# Mutating an antibody Fv against a DUF4286 family protein

The target is a DUF4286 family protein from a Bacteroidota bacterium: MRIYAVRVELEAEIAEAWQRWMVHTHIPEVLQTGYFRGHRFGEVVEPPPPAGYRTFLVLYEAASAESLQAYLEKEAPRLRAAYPPEFQGRFRAERWVWEMR

The starting design is an antibody Fv: VH: EVQLVESGGGLVQPGGSLRLSCAASGFTFDEDVMTWVRQAPGKGLEWIGYIWLYDGITYYASWAKSRSTISRDTSKNTVYLQMGSLRAEDMAVYYCARLSYYNGFIIDAWGQGTTVTVSS VL: AIRMTQSPSSFSASTGDRVTITCQASESIGFSLSWYQQKPGKAPKLLIYYADDLQSGVPSRFSGSGSGTDFTLTISSLQPEDFATYYCAQFTVRPPRNYVFGGGTKVEIK

This is the structural model for those sequences.
């Protein structure tokens, strides 16, 4: 089973609006593609983020390795391009793909 | 077993309002999305809006937004629909339903509906 | 806003017939399409989601296919309990949010 993990570090000022958008729009859109069977979303408490920033982690459980590859090729570019303008330039994202043991 | 039971339908005058209730059981109430859908006699299905049970945030169809309010009471596992300024075209069977957020916003459980009749 | 067009709007069929119902979206929706069955006086019932995934408890004679804009519901051998109205549906998460149903296809006994 593959996990698609996204770590987002963002300016504290936008964190409330970004979380609302994540929960009510972005995560639902990712799940609606049908390539994932579950998710976890939370704020990173340790290590603490740099002053003025907050850090979040979202984990998506891919249906299969093939599903994740299809998502990354067919849907991810569109969904990344659809980020609201008010967040652009105010966050960093890192991404990993895990193989669950 | 998921069960959704609507109530509050009946006869309403033009220009009046309705307040419908939906009692839910058989699932963890605070982890899902609940929705209202209506069906006029002989017509198709029309979405009204939904509510996130976790935080109470609502979204509405454009036509319903100005005169509809969806709310919930988590202590009673109940969702409500209020709609004002009723007209003849609002005569319908009103369904509450569960949106499975996890499965791409499918409606996987429906109530049996409650009928609202609008006449003078 | 995405429009969903079902065809035909109605037709007559006999038990044992293979039945095909189509649904067309006005723009690509990937696999994000569901099918519902509604009998007179009853609430709708989910049959298929993600275009081709069968809901638990739905008979295997029901199947879905398609992606993008063109979708098909097939009943391989029509049974007496399958005479009903069928709706396709799609939900748009990005504002303006909308749950859009097709106009329905009524399957009547010949």
């Amino acid at each position: 089973m593959r996990i698609y993990a996204v770590r987002v570090e963002l300016e504290a000022e936008i964190a409330e609006a970004w979380q609302r958008w994540m929960v009510h729009t972005h995560i639902p859109e990712v799940l609606q593609t049908g390539y994932f069977r579950g998710h976890r979303f939370g704020e990173v408490v340790e290590p603490p983020p740099p002053a003025g920033y907050r850090t979040f982690l979202v984990l998506y459980e891919a249906a299969s390795a093939e599903s994740l590859q299809a998502y990354l090729e067919k849907e991810a570019p569109r969904l990344r391009a659809a980020y609201p303008p008010e967040f652009q330039g105010r966050f960093r994202a890192e991404r990993w793909v895990w193989e669950m043991r | 077993e998921v069960q959704l039971v609507e109530s509050g339908g009946g006869l309403v005058q033009p220009g009046g309002s309705l307040r419908l209730s939906c009692a839910a059981s058989g699932f963890t109430f605070d982890e899902d999305v609940m929705t209202w859908v209506r069906q006029a006699p002989g017509k198709g299905l029309e979405w009204i809006g939904y509510i996130w049970l976790y935080d109470g945030i609502t979204y509405y169809a454009s036509w319903a937004k100005s005169r509809s309010t969806i709310s919930r009471d988590t202590s009673k596992n109940t969702v409500y629909l209020q709609m004002g300024s009723l007209r003849a075209e609002d005569m319908a069977v009103y369904y509450c339903a569960r949106l499975s957020y996890y499965n791409g916003f499918i409606i996987d459980a429906w109530g049996q509906g409650t009928t609202v009749t609008v006449s003078s | 806003a995405i429009r969903m067009t079902q065809s035909p709007s109605s037709f007559s069929a006999s038990t044992g017939d293979r039945v095909t119902i189509t649904c067309q979206a006005s723009e690509s929706i990937g696999f994000s399409l569901s099918w519902y069955q509604q009998k007179p006086g009853k609430a709708p019932k989910l049959l298929i989601y993600y275009a081709d995934d069968l809901q638990s408890g739905v008979p295997s004679r029901f199947s879905g296919s398609g992606s993008g804009t063109d979708f098909t519901l097939t009943i391989s051998s029509l049974q007496p309990e399958d005479f009903a109205t069928y709706y396709c549906a799609q939900f748009t998460v990005r504002p303006p949010r909308n749950y859009v149903f097709g106009g329905g296809t009524k399957v009547e006994i010949k």

All structures and binding outcomes here come from prediction, not measurement. Binder residues carry H: (heavy) or L: (light), target residues have no prefix, and numbering is sequential along each chain.

The Fv sits mainly on a target helix. In CDR-H2, H:W52, H:D55, H:I57 and H:Y59 surround H24, while H:Y101 and H:F105 in CDR-H3 cover P28. L:S32 (CDR-L1), L:Y50 (CDR-L2) and L:F91 (CDR-L3) meet Q32. Also in CDR-L3, L:R94 forms a salt bridge with E29, and L:R97 hydrogen-bonds to T25 and the H24 backbone. This design is the current lead as we begin.

## H:Y102P/H:G104N/L:D53V/L:R97W

If the current lead acquires these mutations, which way does binding move? Sharply downward, the prediction says. The mutant cannot be placed reliably, so only the old contacts offer clues. H:Y102 and H:G104 graze the target and L:D53 has no steady partner, leaving the hydrogen bonds of L:R97 as the most obvious possible loss.

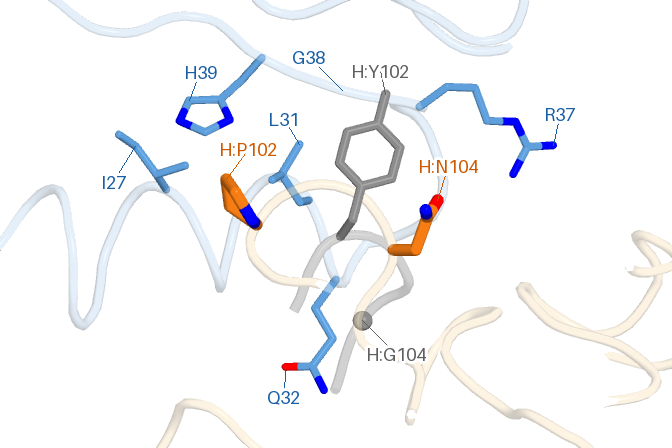
H:Y102P/H:G104N near target L31, Q32 and H39, with old side chains gray, new ones orange and target residues blue. In every panel, a dashed line is a polar contact in that particular model; the text counts only contacts that most of the models share.

## L:S32G

Is L:S32G a good or bad idea for binding? Neither, really: predicted binding holds steady. Glycine gives up the hydrogen bond to Q32, and H:W52 loses contact with P28. Meanwhile L:F31 settles against Y35, L:Y50 reaches R37, and L:D53 forms a salt bridge with R37, which may compensate. The lead keeps its serine.

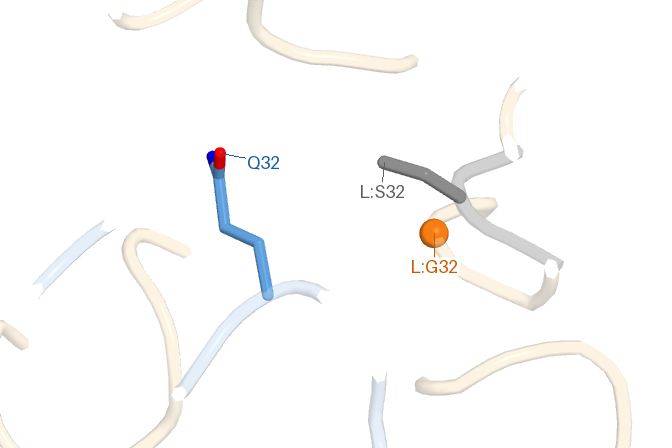
L:S32G beside target Q32.

## H:Y101E/H:F105E/L:R97F

Do these mutations weaken the interaction? Yes, severely in the prediction, which finds no dependable pose. Both heavy-chain rings lie against P28, and H:Y101 also meets L31 and H39. Glutamates probably suit this largely nonpolar patch poorly, and phenylalanine cannot reproduce the hydrogen bonds of L:R97. The lead stays.

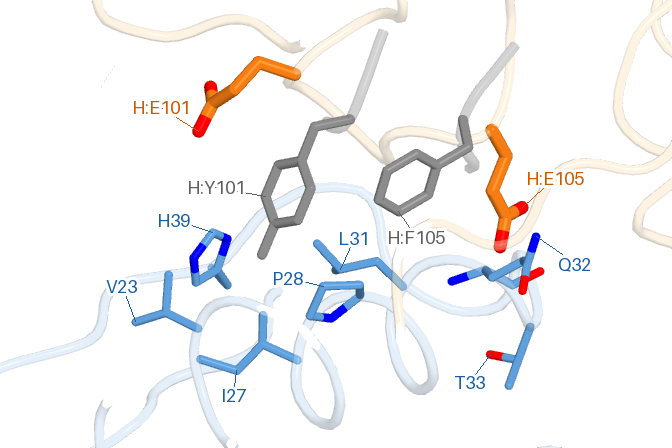
H:Y101E/H:F105E laid onto the earlier pose, near target P28, L31 and H39.

## H:W52E/L:R94Y/L:R97Y

Suppose the lead takes on this set: where does binding go? Far down, most likely, and the pose becomes uncertain. The mutations remove the ring covering H24 and P28, the charge paired with E29, and the arginine bonded to T25. Any of these could matter, and none is carried forward.

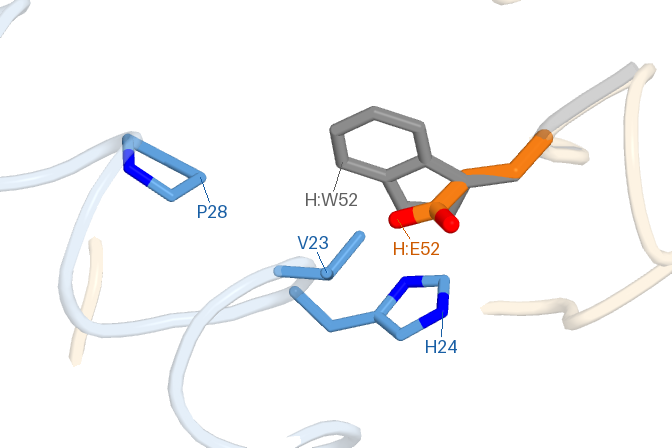
H:W52E laid onto the earlier pose, near target V23, H24 and P28.

## H:D55T/H:Y102Q/L:S32Y/L:R94Y

Good idea or bad for binding? Bad: predicted binding plunges, with no trustworthy placement. Tyrosine may crowd the spot where the small L:S32 meets Q32. The E29 salt bridge also goes, and threonine may not preserve the bond from H:D55 to H24. The lead is unchanged.

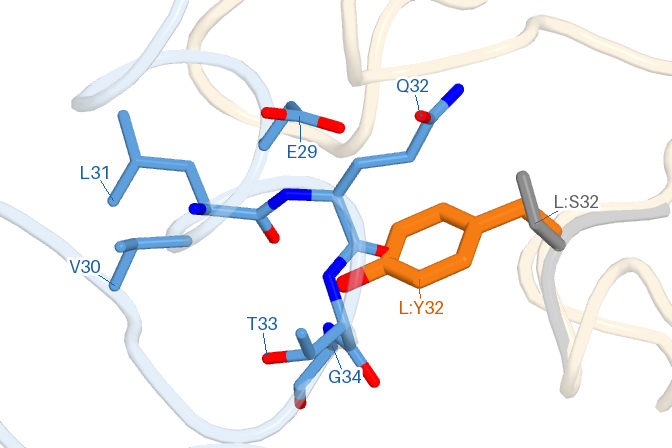
L:S32Y laid onto the earlier pose, near target L31, Q32 and T33.

## L:F31H/L:S32N/L:F91I/L:R94F

Does this light-chain set loosen the interaction? Yes, it is predicted to be much weaker, and no clear pose emerges. L:F31 only brushes Y35, and L:F91 bonds to Q32 through its backbone, which isoleucine also has. Losing the E29 salt bridge or disturbing the L:S32 contact with Q32 is easier to suspect. The mutant is dropped.

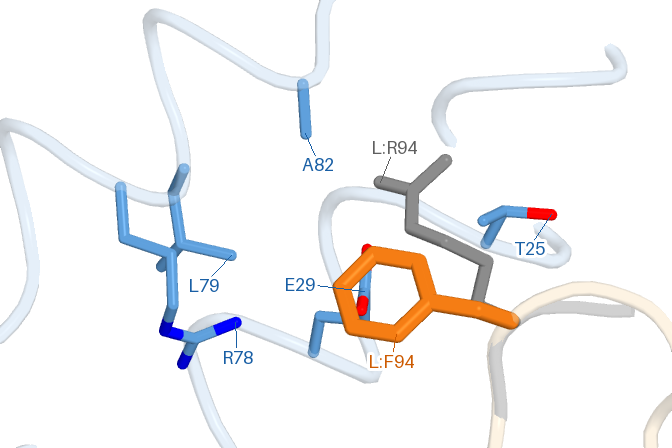
L:R94F laid onto the earlier pose, near target T25, E29 and R78.

## H:W52G/H:D55E/H:I57A/H:Y102L

Which direction would binding take with these mutations? Steeply downward, according to a prediction that cannot settle on a pose. Glycine and alanine strip away much of the wall around H24, and the longer glutamate may misplace the carboxylate that bonds to it. The lead stands.

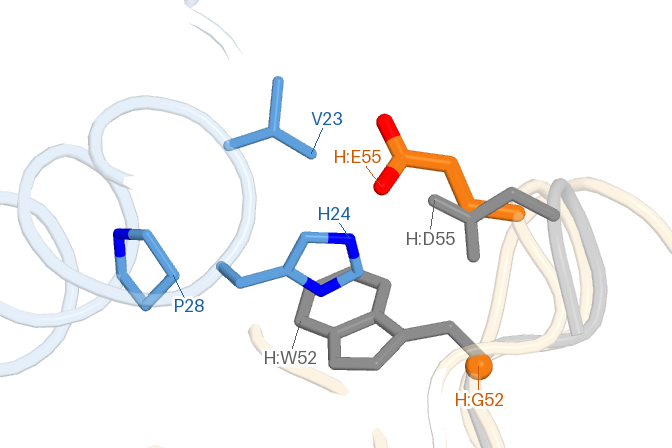
H:W52G/H:D55E laid onto the earlier pose, near target V23, H24 and P28.

## H:W52Y/H:Y101P/H:I106G/L:F31K

Is this combination a good idea? It is: predicted affinity rises, and the mutant becomes the current lead. H:Y52 keeps a ring against H24, bonds to its backbone and reaches V23. H:P101 gives up most of the old tyrosine's contacts, but neighboring H:Y102 now meets L31 and bonds to the H39 backbone, suggesting that proline reshapes the loop. H:Y59 gains a hydrogen bond to H24, while L:S32 fits less closely against Q32. Neither H:G106 nor L:K31 makes steady contact. The credit cannot be assigned to one mutation.

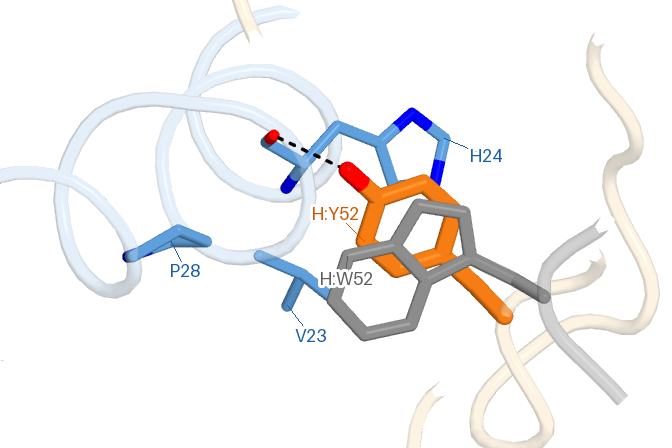
H:W52Y beside target V23, H24 and P28.

## H:Y52L/L:Y50S/L:F91T

Do these mutations weaken the interaction? Yes, greatly, by prediction, and the placement is unreliable. Leucine cannot make the H:Y52 side-chain bond to the H24 backbone, serine offers little surface to Q32 and G34, and losing the L:F91 ring may unsettle its backbone bond to Q32. The lead remains.

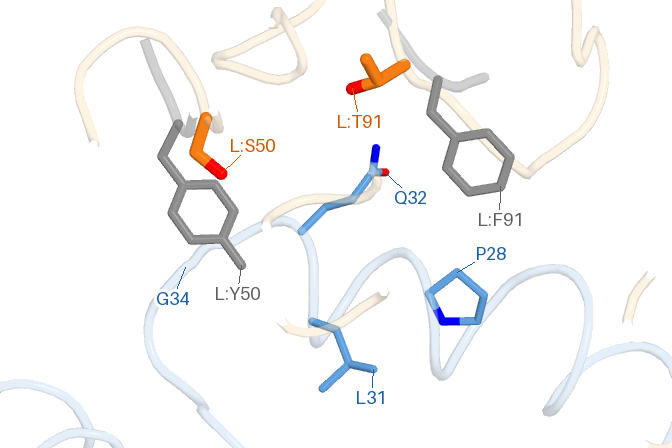
L:Y50S/L:F91T laid onto the earlier pose, near target L31, Q32 and G34.

## L:Y50I

If the lead acquires L:Y50I, which way does binding move? Upward, most likely, and this mutant becomes the current lead. Isoleucine rests against Q32 and G34 just as tyrosine does, and L:S32 regains its close fit with Q32. A compact nonpolar side chain may suit this spot better. H:Y102 loses its hold on L31 and H39, however, so the contacts do not fully explain the gain.

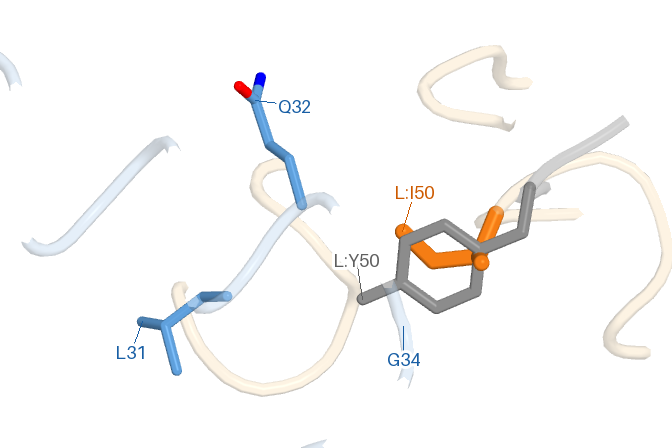
L:Y50I beside target L31, Q32 and G34.

## H:D55A/L:Y49V/L:I50Y

Good idea or bad idea? Bad: computed binding falls a long way, leaving no convincing pose. Alanine removes the H:D55 hydrogen bond to H24, and L:I50Y reverses the previous gain. The framework residue L:Y49 has no steady target contact, though it might support nearby loops. The lead keeps all three residues.

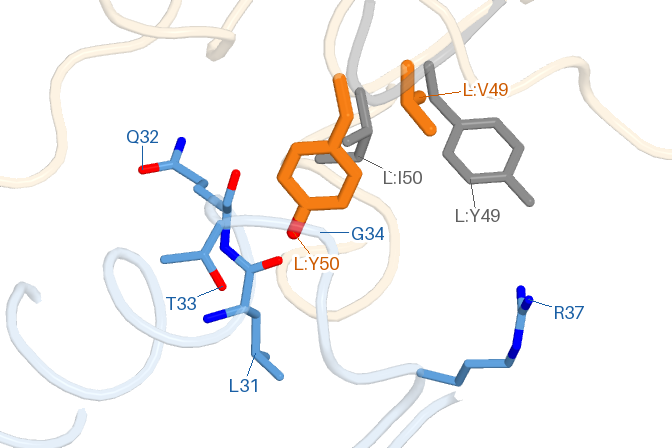
L:I50Y/L:Y49V laid onto the earlier pose, near target Q32, G34 and R37.

## H:G104R/L:G30K/L:R97H

Does this set weaken the interaction? No, it is predicted to tighten, making this mutant the current lead. Where glycine only skims L31 and Q32, H:R104 stretches along V23, L31 and H39 and bonds to the V23 backbone. Arginine suits such a site, having a nonpolar stem and a hydrogen-bonding tip. L:K30 newly leans on Q32, though it lies near the like-charged R78. L:H97 keeps the bond to the H24 backbone but loses T25.

The pose also shifts: H:Y102 pairs backbone to backbone with H39, H:Y54 moves from V23 to Q19, H:Y52 loses its bond to H24, and L:I50 leaves Q32. The gain belongs to the set as a whole.

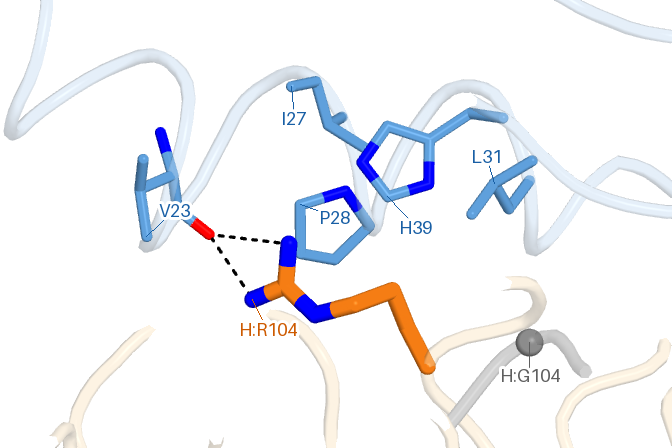
H:G104R near target V23, L31 and H39, with the old binder laid onto the new pose.

## H:D55Q/H:F105T/L:V93Y

Where would binding go with these mutations? Far downward, in a prediction with no secure pose. Threonine shrinks the surface H:F105 offers L31 and Q32, tyrosine may overfill the space L:V93 occupies against P28, E29 and Q32, and glutamine changes the hydrogen-bond partner of H24. The lead is retained.

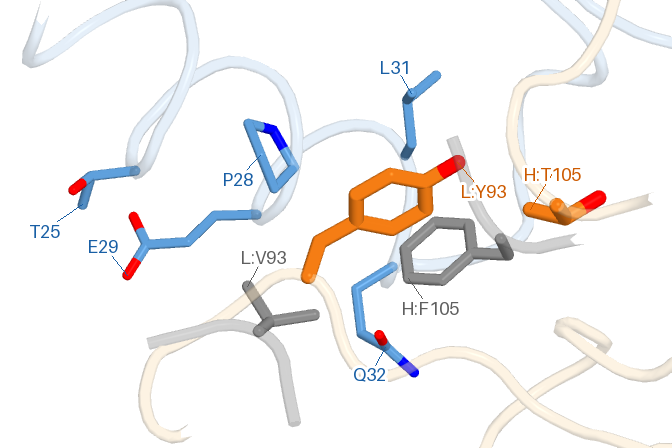
L:V93Y/H:F105T near target P28, E29, L31 and Q32.

## H:N103M

Is H:N103M a good or bad idea? Bad: predicted affinity drops sharply. Asparagine only lightly contacts L31, R37 and G38, and methionine finds no steady partner. Next door, H:Y102 loses R37 and its backbone bonds to H39, while L:K30 gains a salt bridge with E75. The asparagine probably helps shape CDR-H3 for that pairing, and the lead keeps it.

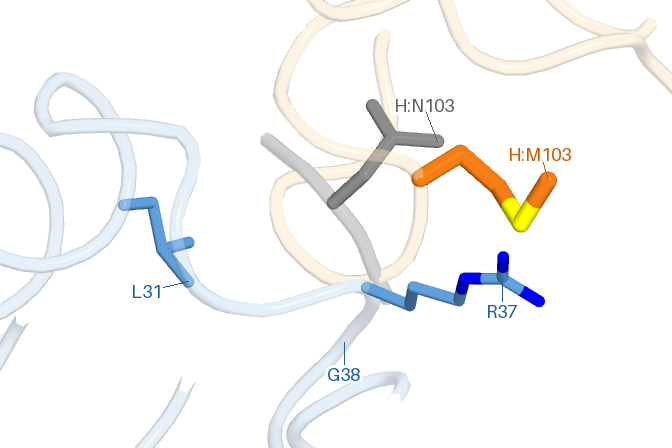
H:N103M beside target L31, R37 and G38.

## H:Y54G/H:Y102N/H:N103R/L:H97P

Do these mutations weaken the interaction? Yes, the computed loss is large. H:G54 lets go of Q19, L:P97 loses the bond to the H24 backbone, and H:R103 makes no steady contact. H:N102 still bonds to H39 but lacks tyrosine's reach to R37 and E61. The pose shifts, and H:R104 loses its V23 bond and H39 contact. New contacts with R20, E75 and Q32 apparently cannot compensate, so the lead stays.

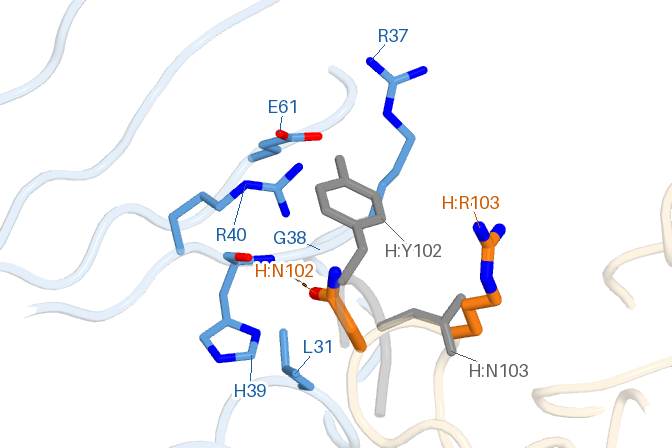
H:Y102N/H:N103R near target R37, G38, H39 and E61.

## What this target wants from a binder

The best design carries H:W52Y/H:Y101P/H:G104R/H:I106G/L:G30K/L:F31K/L:Y50I/L:R97H. It is predicted to bind far better than the start, with a confidently modelled interface.

Its sequence is: VH: EVQLVESGGGLVQPGGSLRLSCAASGFTFDEDVMTWVRQAPGKGLEWIGYIYLYDGITYYASWAKSRSTISRDTSKNTVYLQMGSLRAEDMAVYYCARLSPYNRFGIDAWGQGTTVTVSS VL: AIRMTQSPSSFSASTGDRVTITCQASESIKKSLSWYQQKPGKAPKLLIYIADDLQSGVPSRFSGSGSGTDFTLTISSLQPEDFATYYCAQFTVRPPHNYVFGGGTKVEIK

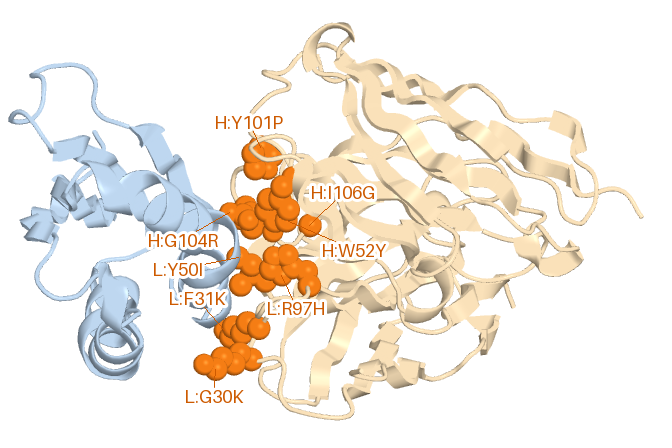
The final complex, with the target pale blue, the binder pale orange and side chains that differ from the start as orange spheres.

The predictions favor enclosing H24 with aromatic H:Y52 and H:Y59, nonpolar H:I57, and hydrogen bonds from H:D55 and L:H97, with H:Y54 extending to Q19. In CDR-H3, they favor H:P101 and H:Y102 bonding to H39 through their backbones, asparagine at H:103, a long arginine reaching V23 from H:104, and the H:F105 ring against L31 and Q32. In the light chain, they favor compact nonpolar side chains at L:50 and L:93, with CDR-L1 wrapped around Q32 and a small residue at L:32.

They disfavor stripping the side chains around H24, placing acids against P28 and L31, and disturbing the pairing with H39, even through a residue that hardly contacts the target. Only L:S32G, L:Y50I and H:N103M are tested alone, so the other preferences are inferences from grouped mutations and modelled contacts.